Interviewer: A proline near the start of a target helix has several binder side chains gathered around it. The target is a bacterial erythrocyte membrane binding protein, and the binder is a nanobody.

The target sequence is: MNQAIQSVTSTENALNGDANLQRAKTEATQAIDNLTHLNTPQKTALKQQVNAAQRVSGVTDLKNSATSLNNAMDQLKQANC

The starting nanobody is: EVQLVESGGGLVQAGGSLRLSCAASGFIDDILLTDWYRQAPGKQRVVVASIISNGGTEYSNSVKGRFTISRDNAKNTVYLQMNSLKPEDTAVYYCAAFIRARGRYIPPYYWGQGTQVTVSS

The predicted pose of the binder on its target:
């Protein structure tokens, strides 16, 4: 009986992990769409990588990479002289 | 290690054509996006053409209809065909790309060295 309870708990933790991943993907996709210095192909490539990620940490790293690229594109506009 | 190598730049008469190549080398799983930039003297470096892995493209208004970006997946190479060249197309042309490399979890954005294109009148 106690062993069955632990098995159910492990299954619930796995399902919650998938929900956390999907929430992170949705948030990252929205963040990428809101970036203002990337063109459509750049955003699409980043979002495809987000959708393929298998861990929340990977989604977070992709969102940070997208922000860094957006800042670099902004800096190229400012530094081009 | 992944490297981008540009080629095909040079001197050309107005109205002429050049084809730039951006070849990726190393252990590459996928090229997710390639951008072509140019920087004329005293001007901002700007994107002129982009291509994503599914074949979608975008061009700046200044090159639309004259430049064509394409890719050869077997060679890991992206091309910029530049037709009807004008003196204002004179610039250093850079390629840059998101490349998924073996052993890398997050694909970095790589830059090429640049290749000079000079269009004489």
């Amino acid at each position: 009986m106690n062993q069955a309870i632990q098995s159910v708990t492990s299954t619930e933790n796995a399902l919650n992990g998938d929900a956390n991943l999907q929430r992170a993907k949705t948030e990252a996709t929205q963040a990428i769409d809101n970036l203002t210095h990337l063109n459509t192909p750049q955003k699409t490539a980043l979002k495809q990588q987000v959708n393929a990620a298998q861990r929340v940490s990977g989604v977070t790293d992709l969102k940070n990479s997208a922000t860094s690229l957006n800042n670099a594109m902004d800096q190229l506009k400012q530094a081009n002289c | 290690e992944v490297q981008l190598v540009e080629s095909g730049g040079g001197l050309v008469q107005a109205g002429g054509s050049l084809r730039l190549s951006c070849a990726a080398s190393g252990f590459i799983d996928d090229i997710l996006l390639t951008d072509w930039y140019r920087q004329a003297p005293g001007k901002q470096r700007v994107v002129v053409a982009s291509i994503i892995s599914n074949g979608g493209t975008e061009y700046s208004n200044s090159v639309k209809g004259r430049f064509t970006i394409s890719r050869d997946n077997a060679k890991n190479t992206v091309y910029l065909q530049m037709n009807s060249l004008k003196p204002e197309d004179t610039a250093v042309y850079y390629c840059a790309a998101f490349i998924r490399a073996r052993g890398r979890y997050i694909p970095p954005y790589y830059w090429g060295q640049g290749t000079q294109v000079t269009v004489s009148s």

How do they meet?

Designer: That proline is P41, numbering each chain sequentially rather than by an antibody scheme. Binder L33, S50, I52 and E58 surround it. The CDR3 loop lies across the target's helices, while the framework meets target M73, L76, K77 and N80. All structures here are computed, and every outcome is inferred from them without any measurement.

Interviewer: What does F to L at position 98 of the binder do?

Designer: F98, in CDR3, rests against target L46 and L69. The substitution is predicted to be beneficial, and this mutant becomes the reference, the best design so far. L98 keeps only L46, while binder R100 and Y109 gain hydrogen bonds to target Q49 and Q42, respectively. Some contacts disappear, including the hydrogen bond from binder S50 to target N39. The smaller hydrophobic side chain may let the loop settle more favorably.

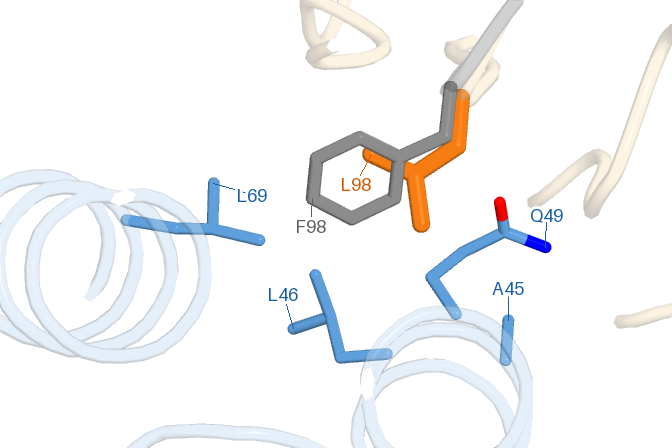
F to L at position 98, with the old side chain gray, the new one orange, and target A45, L46, Q49 and L69 blue. In every panel, a dashed line is a polar contact in that particular model; the text goes by what most predictions agree on, which may be fewer bonds.

Interviewer: How about E to Y at position 58 with I to K at position 106?

Designer: E58, in CDR2, touches target P41, and I106, in CDR3, lies against target D61 and L62. The predicted effect is strongly negative. No reliable binding arrangement emerges, so there is no evidence of lysine pairing with D61, and neither substitution can be singled out.

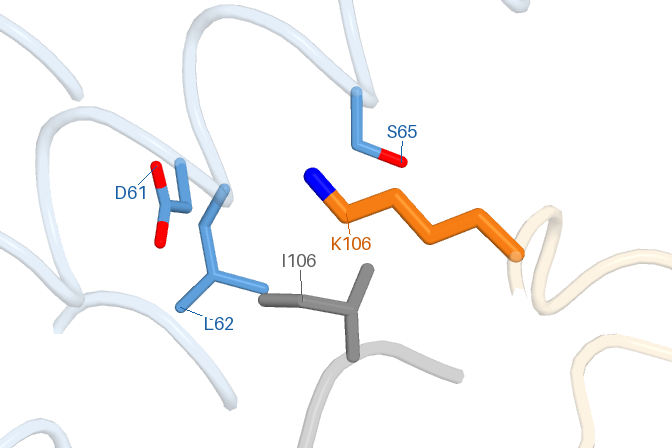
I to K at position 106, overlaid on the reference pose beside target D61, L62 and S65.

Interviewer: And I to L at position 106 alone?

Designer: This replaces the same contact with target D61 and L62, and is predicted to be strongly deleterious. The nanobody can no longer be placed with confidence. Leucine matches isoleucine in size and hydrophobicity but branches differently, so shape may matter here.

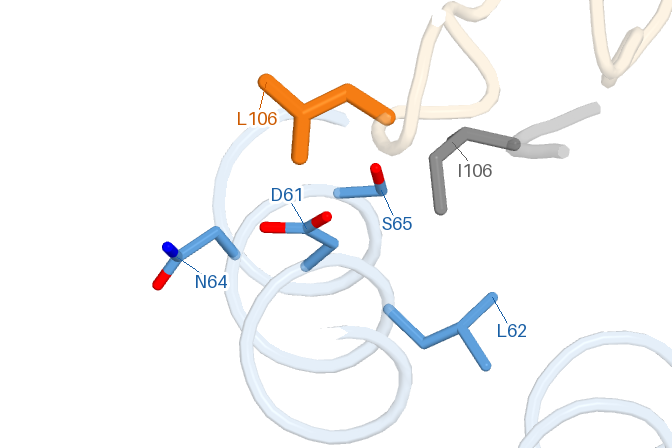
I to L at position 106, with target D61, L62, N64 and S65.

Interviewer: What about E to D at position 58 plus Y to S at position 105?

Designer: Binder E58 meets target P41, while Y105, in CDR3, covers target G58 and L62. This mutant has a large negative predicted effect, and its placement is uncertain. Both side chains get shorter, which might remove useful packing, but their contributions cannot be separated.

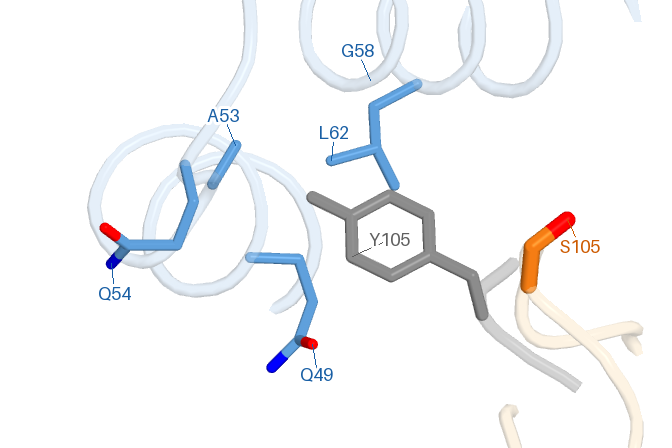
Y to S at position 105, overlaid on the reference pose near target Q49, G58 and L62.

Interviewer: Suppose E to D at position 58 comes with N to H at position 54?

Designer: In CDR2, E58 leans on target P41 and N54 only grazes target Q48. The pair is predicted to be highly deleterious, leaving no dependable structure. Aspartate appears in both this mutant and the previous one, so its shorter reach is a suspect, though neither isolates it.

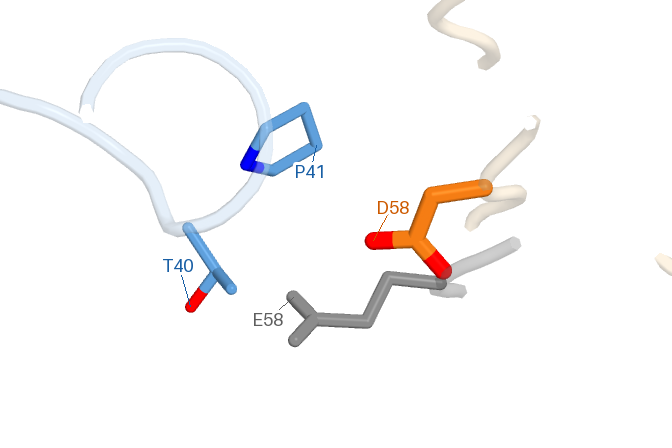
E to D at position 58, with target T40 and P41.

Interviewer: What happens with L to R at position 33 and I to V at position 52?

Designer: L33, in CDR1, contacts target P41 and Q42, and I52, in CDR2, contacts target P41 and T44. The predicted effect is sharply negative, with no trustworthy pose. Adding a long charged side chain while trimming its neighbor could disrupt the nonpolar cover around the proline ring.

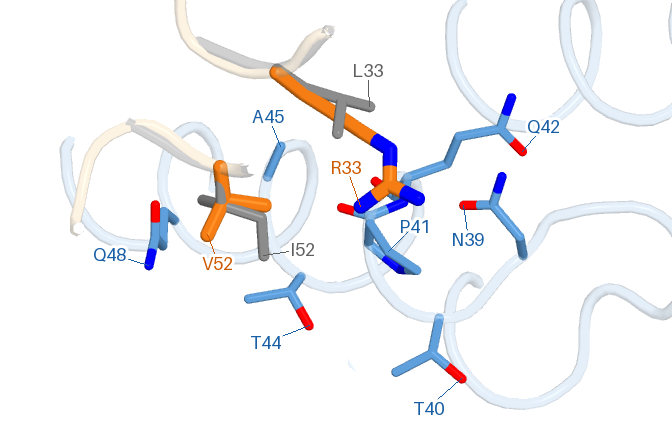
L to R at position 33 and I to V at position 52, overlaid on the reference pose around target P41, Q42 and T44.

Interviewer: How does I to H at position 106 fare?

Designer: Exchanging the isoleucine beside target D61 and L62 for histidine is predicted to be very deleterious. The complex is too uncertain to read contacts from, but a rigid, polar ring may fit this spot poorly.

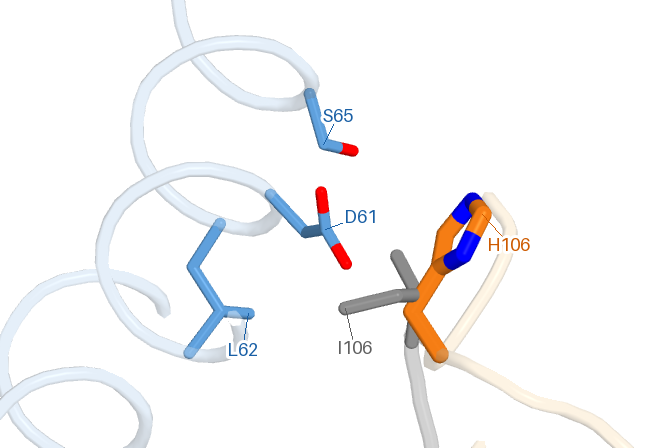
I to H at position 106, overlaid on the reference pose beside target D61, L62 and S65.

Interviewer: And I to G at position 106?

Designer: That removes the side chain lying against target D61 and L62. The predicted effect is positive, so the reference now carries L98 and G106. Glycine only brushes target D61, L62 and S65, and binder P107 takes over from Y105 against L62. The freed space or added backbone freedom probably lets the loop sit differently.

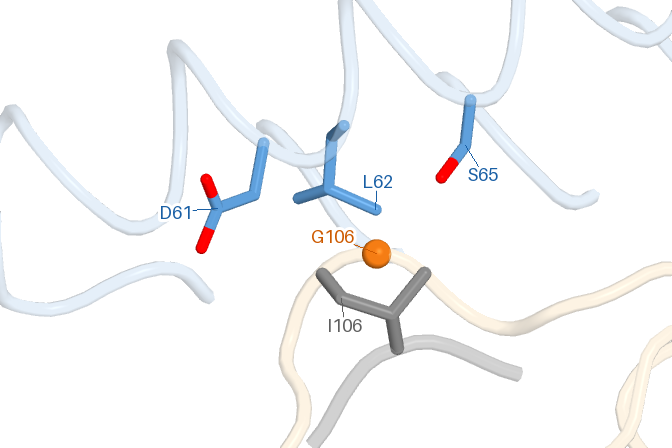
I to G at position 106, with target D61, L62 and S65.

Interviewer: What comes of L to F at position 32 with Y to F at position 109?

Designer: L32, in CDR1, touches target Q49, and Y109, in CDR3, spans target L69 and M73. Together the substitutions are predicted to be strongly deleterious. F32 still meets Q49, but F109 keeps only L69, and binder Q39 and Q44 lose their contacts with target N80. Either the added bulk or the missing hydroxyl might shift the framework's seating.

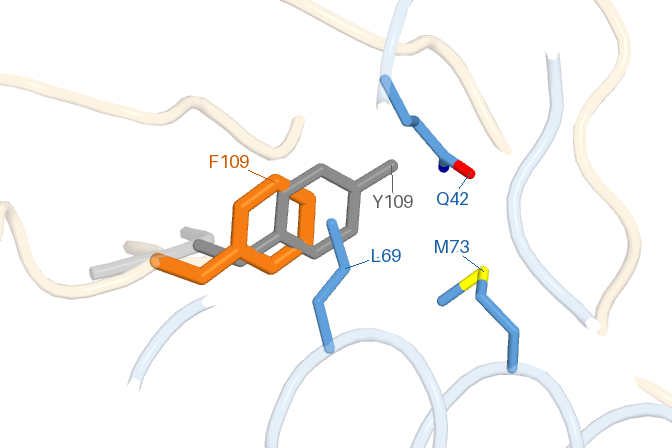
Y to F at position 109, with target Q42, L69 and M73.

Interviewer: Take L to M at position 33 and I to H at position 52. What follows?

Designer: Both original residues flank target P41, with L33 also reaching target Q42 and I52 target T44. A large negative effect is predicted, and no convincing arrangement remains. As with the earlier pair here, branched aliphatic side chains of the original size may fit the proline better.

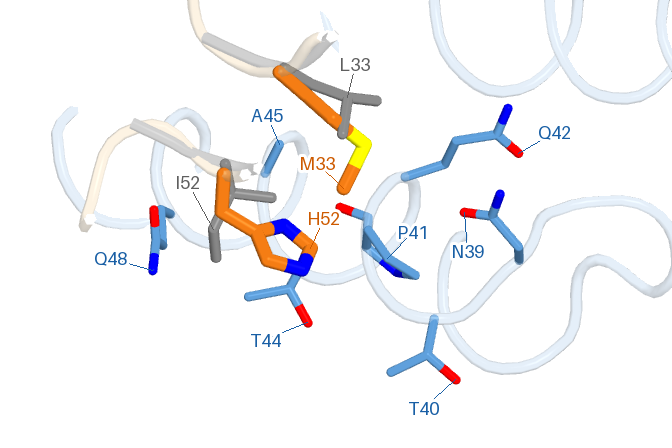
L to M at position 33 and I to H at position 52, overlaid on the reference pose around target P41, Q42 and T44.

Interviewer: What about E to H at position 58 with L to F at position 98?

Designer: Binder E58 sits on target P41, and L98 on target L46. This mutant is predicted to be highly deleterious. Yet H58 keeps P41, F98 reaches target Q42, L46 and L69, and binder L33 and W111 gain target A45 and M73, respectively. The contacts do not explain the result.

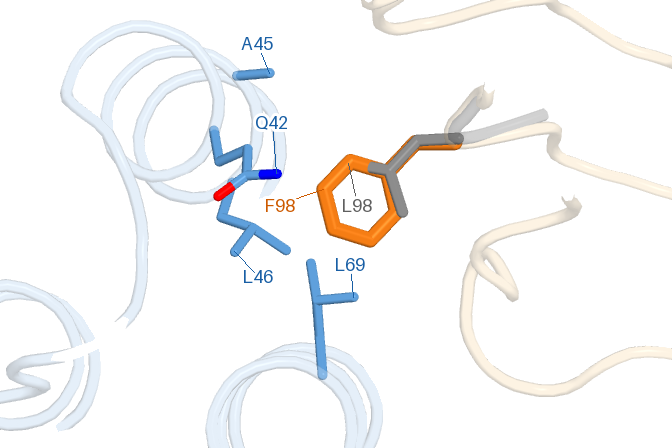
L to F at position 98, with target Q42, A45, L46 and L69.

Interviewer: And Y to P at position 105 with P to L at position 108?

Designer: In the reference CDR3, Y105 rests on target D61, while P108 has no lasting target contact. The predicted effect is strongly positive, and both substitutions join the reference. P105 merely skims D61 and L108 makes no stable contact, but binder P107 now presses against target S65 and hydrogen bonds to it through the backbone. Proline restricts backbone shape, so moving one plausibly reshapes the loop, though the credit belongs to the pair.

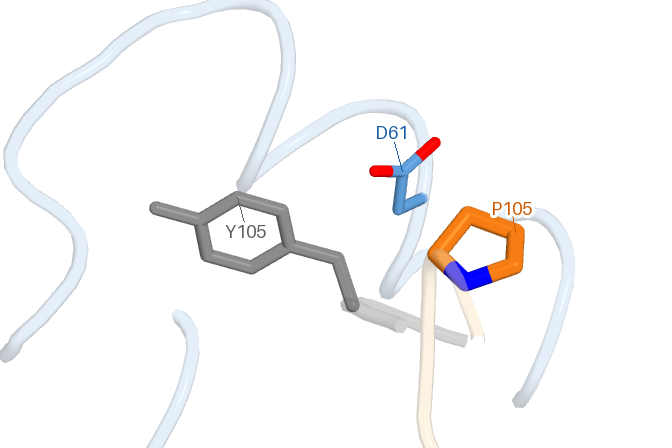
Y to P at position 105 near target D61, with the earlier binder overlaid on the new pose.

Interviewer: How about N to T at position 54 with L to F at position 98?

Designer: Binder N54 hardly reaches target Q48, and L98 contacts target L46. The combination is predicted to be deleterious. T54 hydrogen bonds to Q48 and F98 touches target L46, S65 and L69, but binder Y37 loses target L76 and binder I52 loses target T44. Phenylalanine's bulk may be responsible, since leucine is also preferred when that position changes alone.

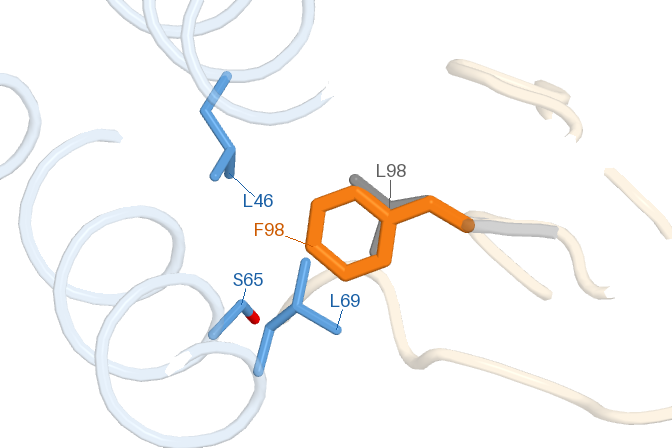
L to F at position 98, with target L46, S65 and L69.

Interviewer: What does L to E at position 98 do?

Designer: It replaces the leucine against target L46, with a strongly negative predicted effect. No credible pose results. Burying a carboxylate beside the target's leucines would probably cost it its water without supplying a charged partner.

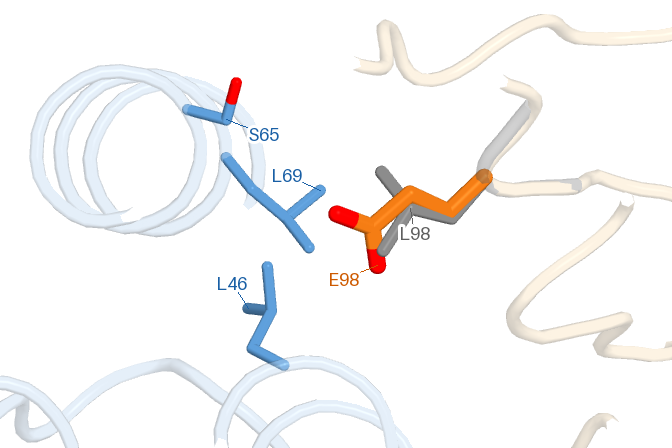
L to E at position 98, overlaid on the reference pose beside target L46, S65 and L69.

Interviewer: And G to L at position 106?

Designer: G106 lightly touches target D61 and S65. Leucine is predicted to be strongly deleterious. It nestles against target D61, N64 and S65, but binder Y37 loses target L76. Filling this space may push the nanobody out of position elsewhere.

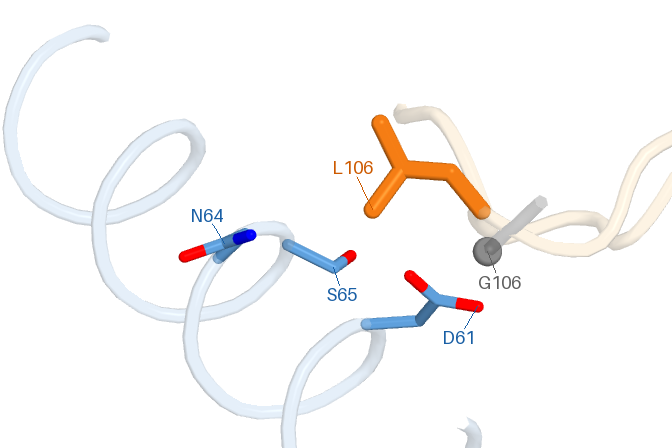
G to L at position 106, with target D61, N64 and S65.

Interviewer: What about N to F at position 54 with P to Y at position 107?

Designer: Binder N54 grazes target Q48, while P107 lies on target L62 and S65, with its backbone hydrogen bond to S65. The predicted effect is very negative. F54 packs against Q48, and Y107 retains L62 and the backbone bond. Y107 also hydrogen bonds to target Q49, which binder R100 loses. Tyrosine may displace the arginine or loosen the loop, although F54 could contribute too.

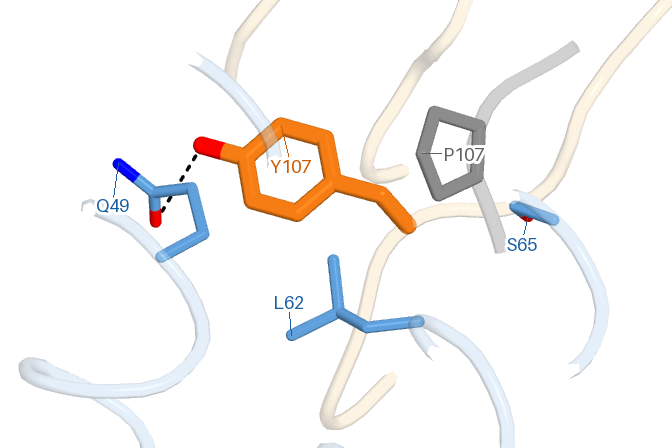
P to Y at position 107, with target Q49, L62 and S65.

Interviewer: Which design comes out best overall?

Designer: The one carrying F to L at position 98, Y to P at position 105, I to G at position 106 and P to L at position 108. Together these CDR3 substitutions are predicted to be strongly beneficial relative to the start, and the interface is modelled with confidence.

Its sequence is: EVQLVESGGGLVQAGGSLRLSCAASGFIDDILLTDWYRQAPGKQRVVVASIISNGGTEYSNSVKGRFTISRDNAKNTVYLQMNSLKPEDTAVYYCAALIRARGRPGPLYYWGQGTQVTVSS

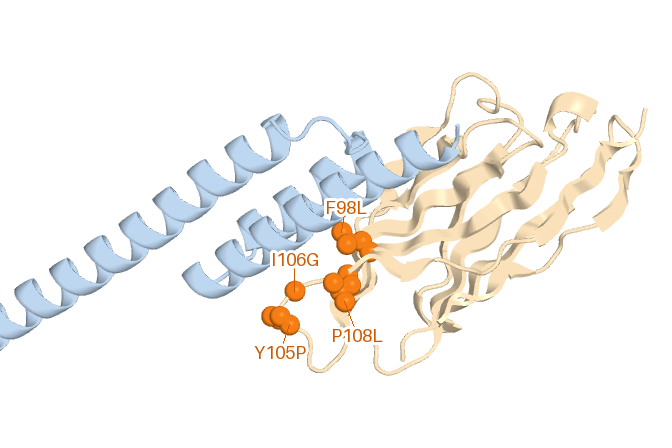
The whole final complex, with the target pale blue, the binder pale orange, and side chains that differ from the start as orange spheres.

Interviewer: So what does this target want from a binder?

Designer: The predictions favor keeping aliphatic L33 and I52, along with S50 and E58, around target P41, although the evidence there comes from paired substitutions and S50 is never varied. In the best model, binder D35 and Y37 hydrogen bond to target Q42, and binder R100 to target Q49. Binder Y109 covers target L69 and M73, while framework Y37, R45 and W111 gather on target L76.

In CDR3, they favor a medium-sized hydrophobic leucine at position 98 against target L46, glycine at 106, and the P105 and L108 pair, with P107 lying against target L62 and S65. They disfavor phenylalanine or glutamate at 98, bulky side chains at 106, and extra local contacts that come at the expense of the fit elsewhere.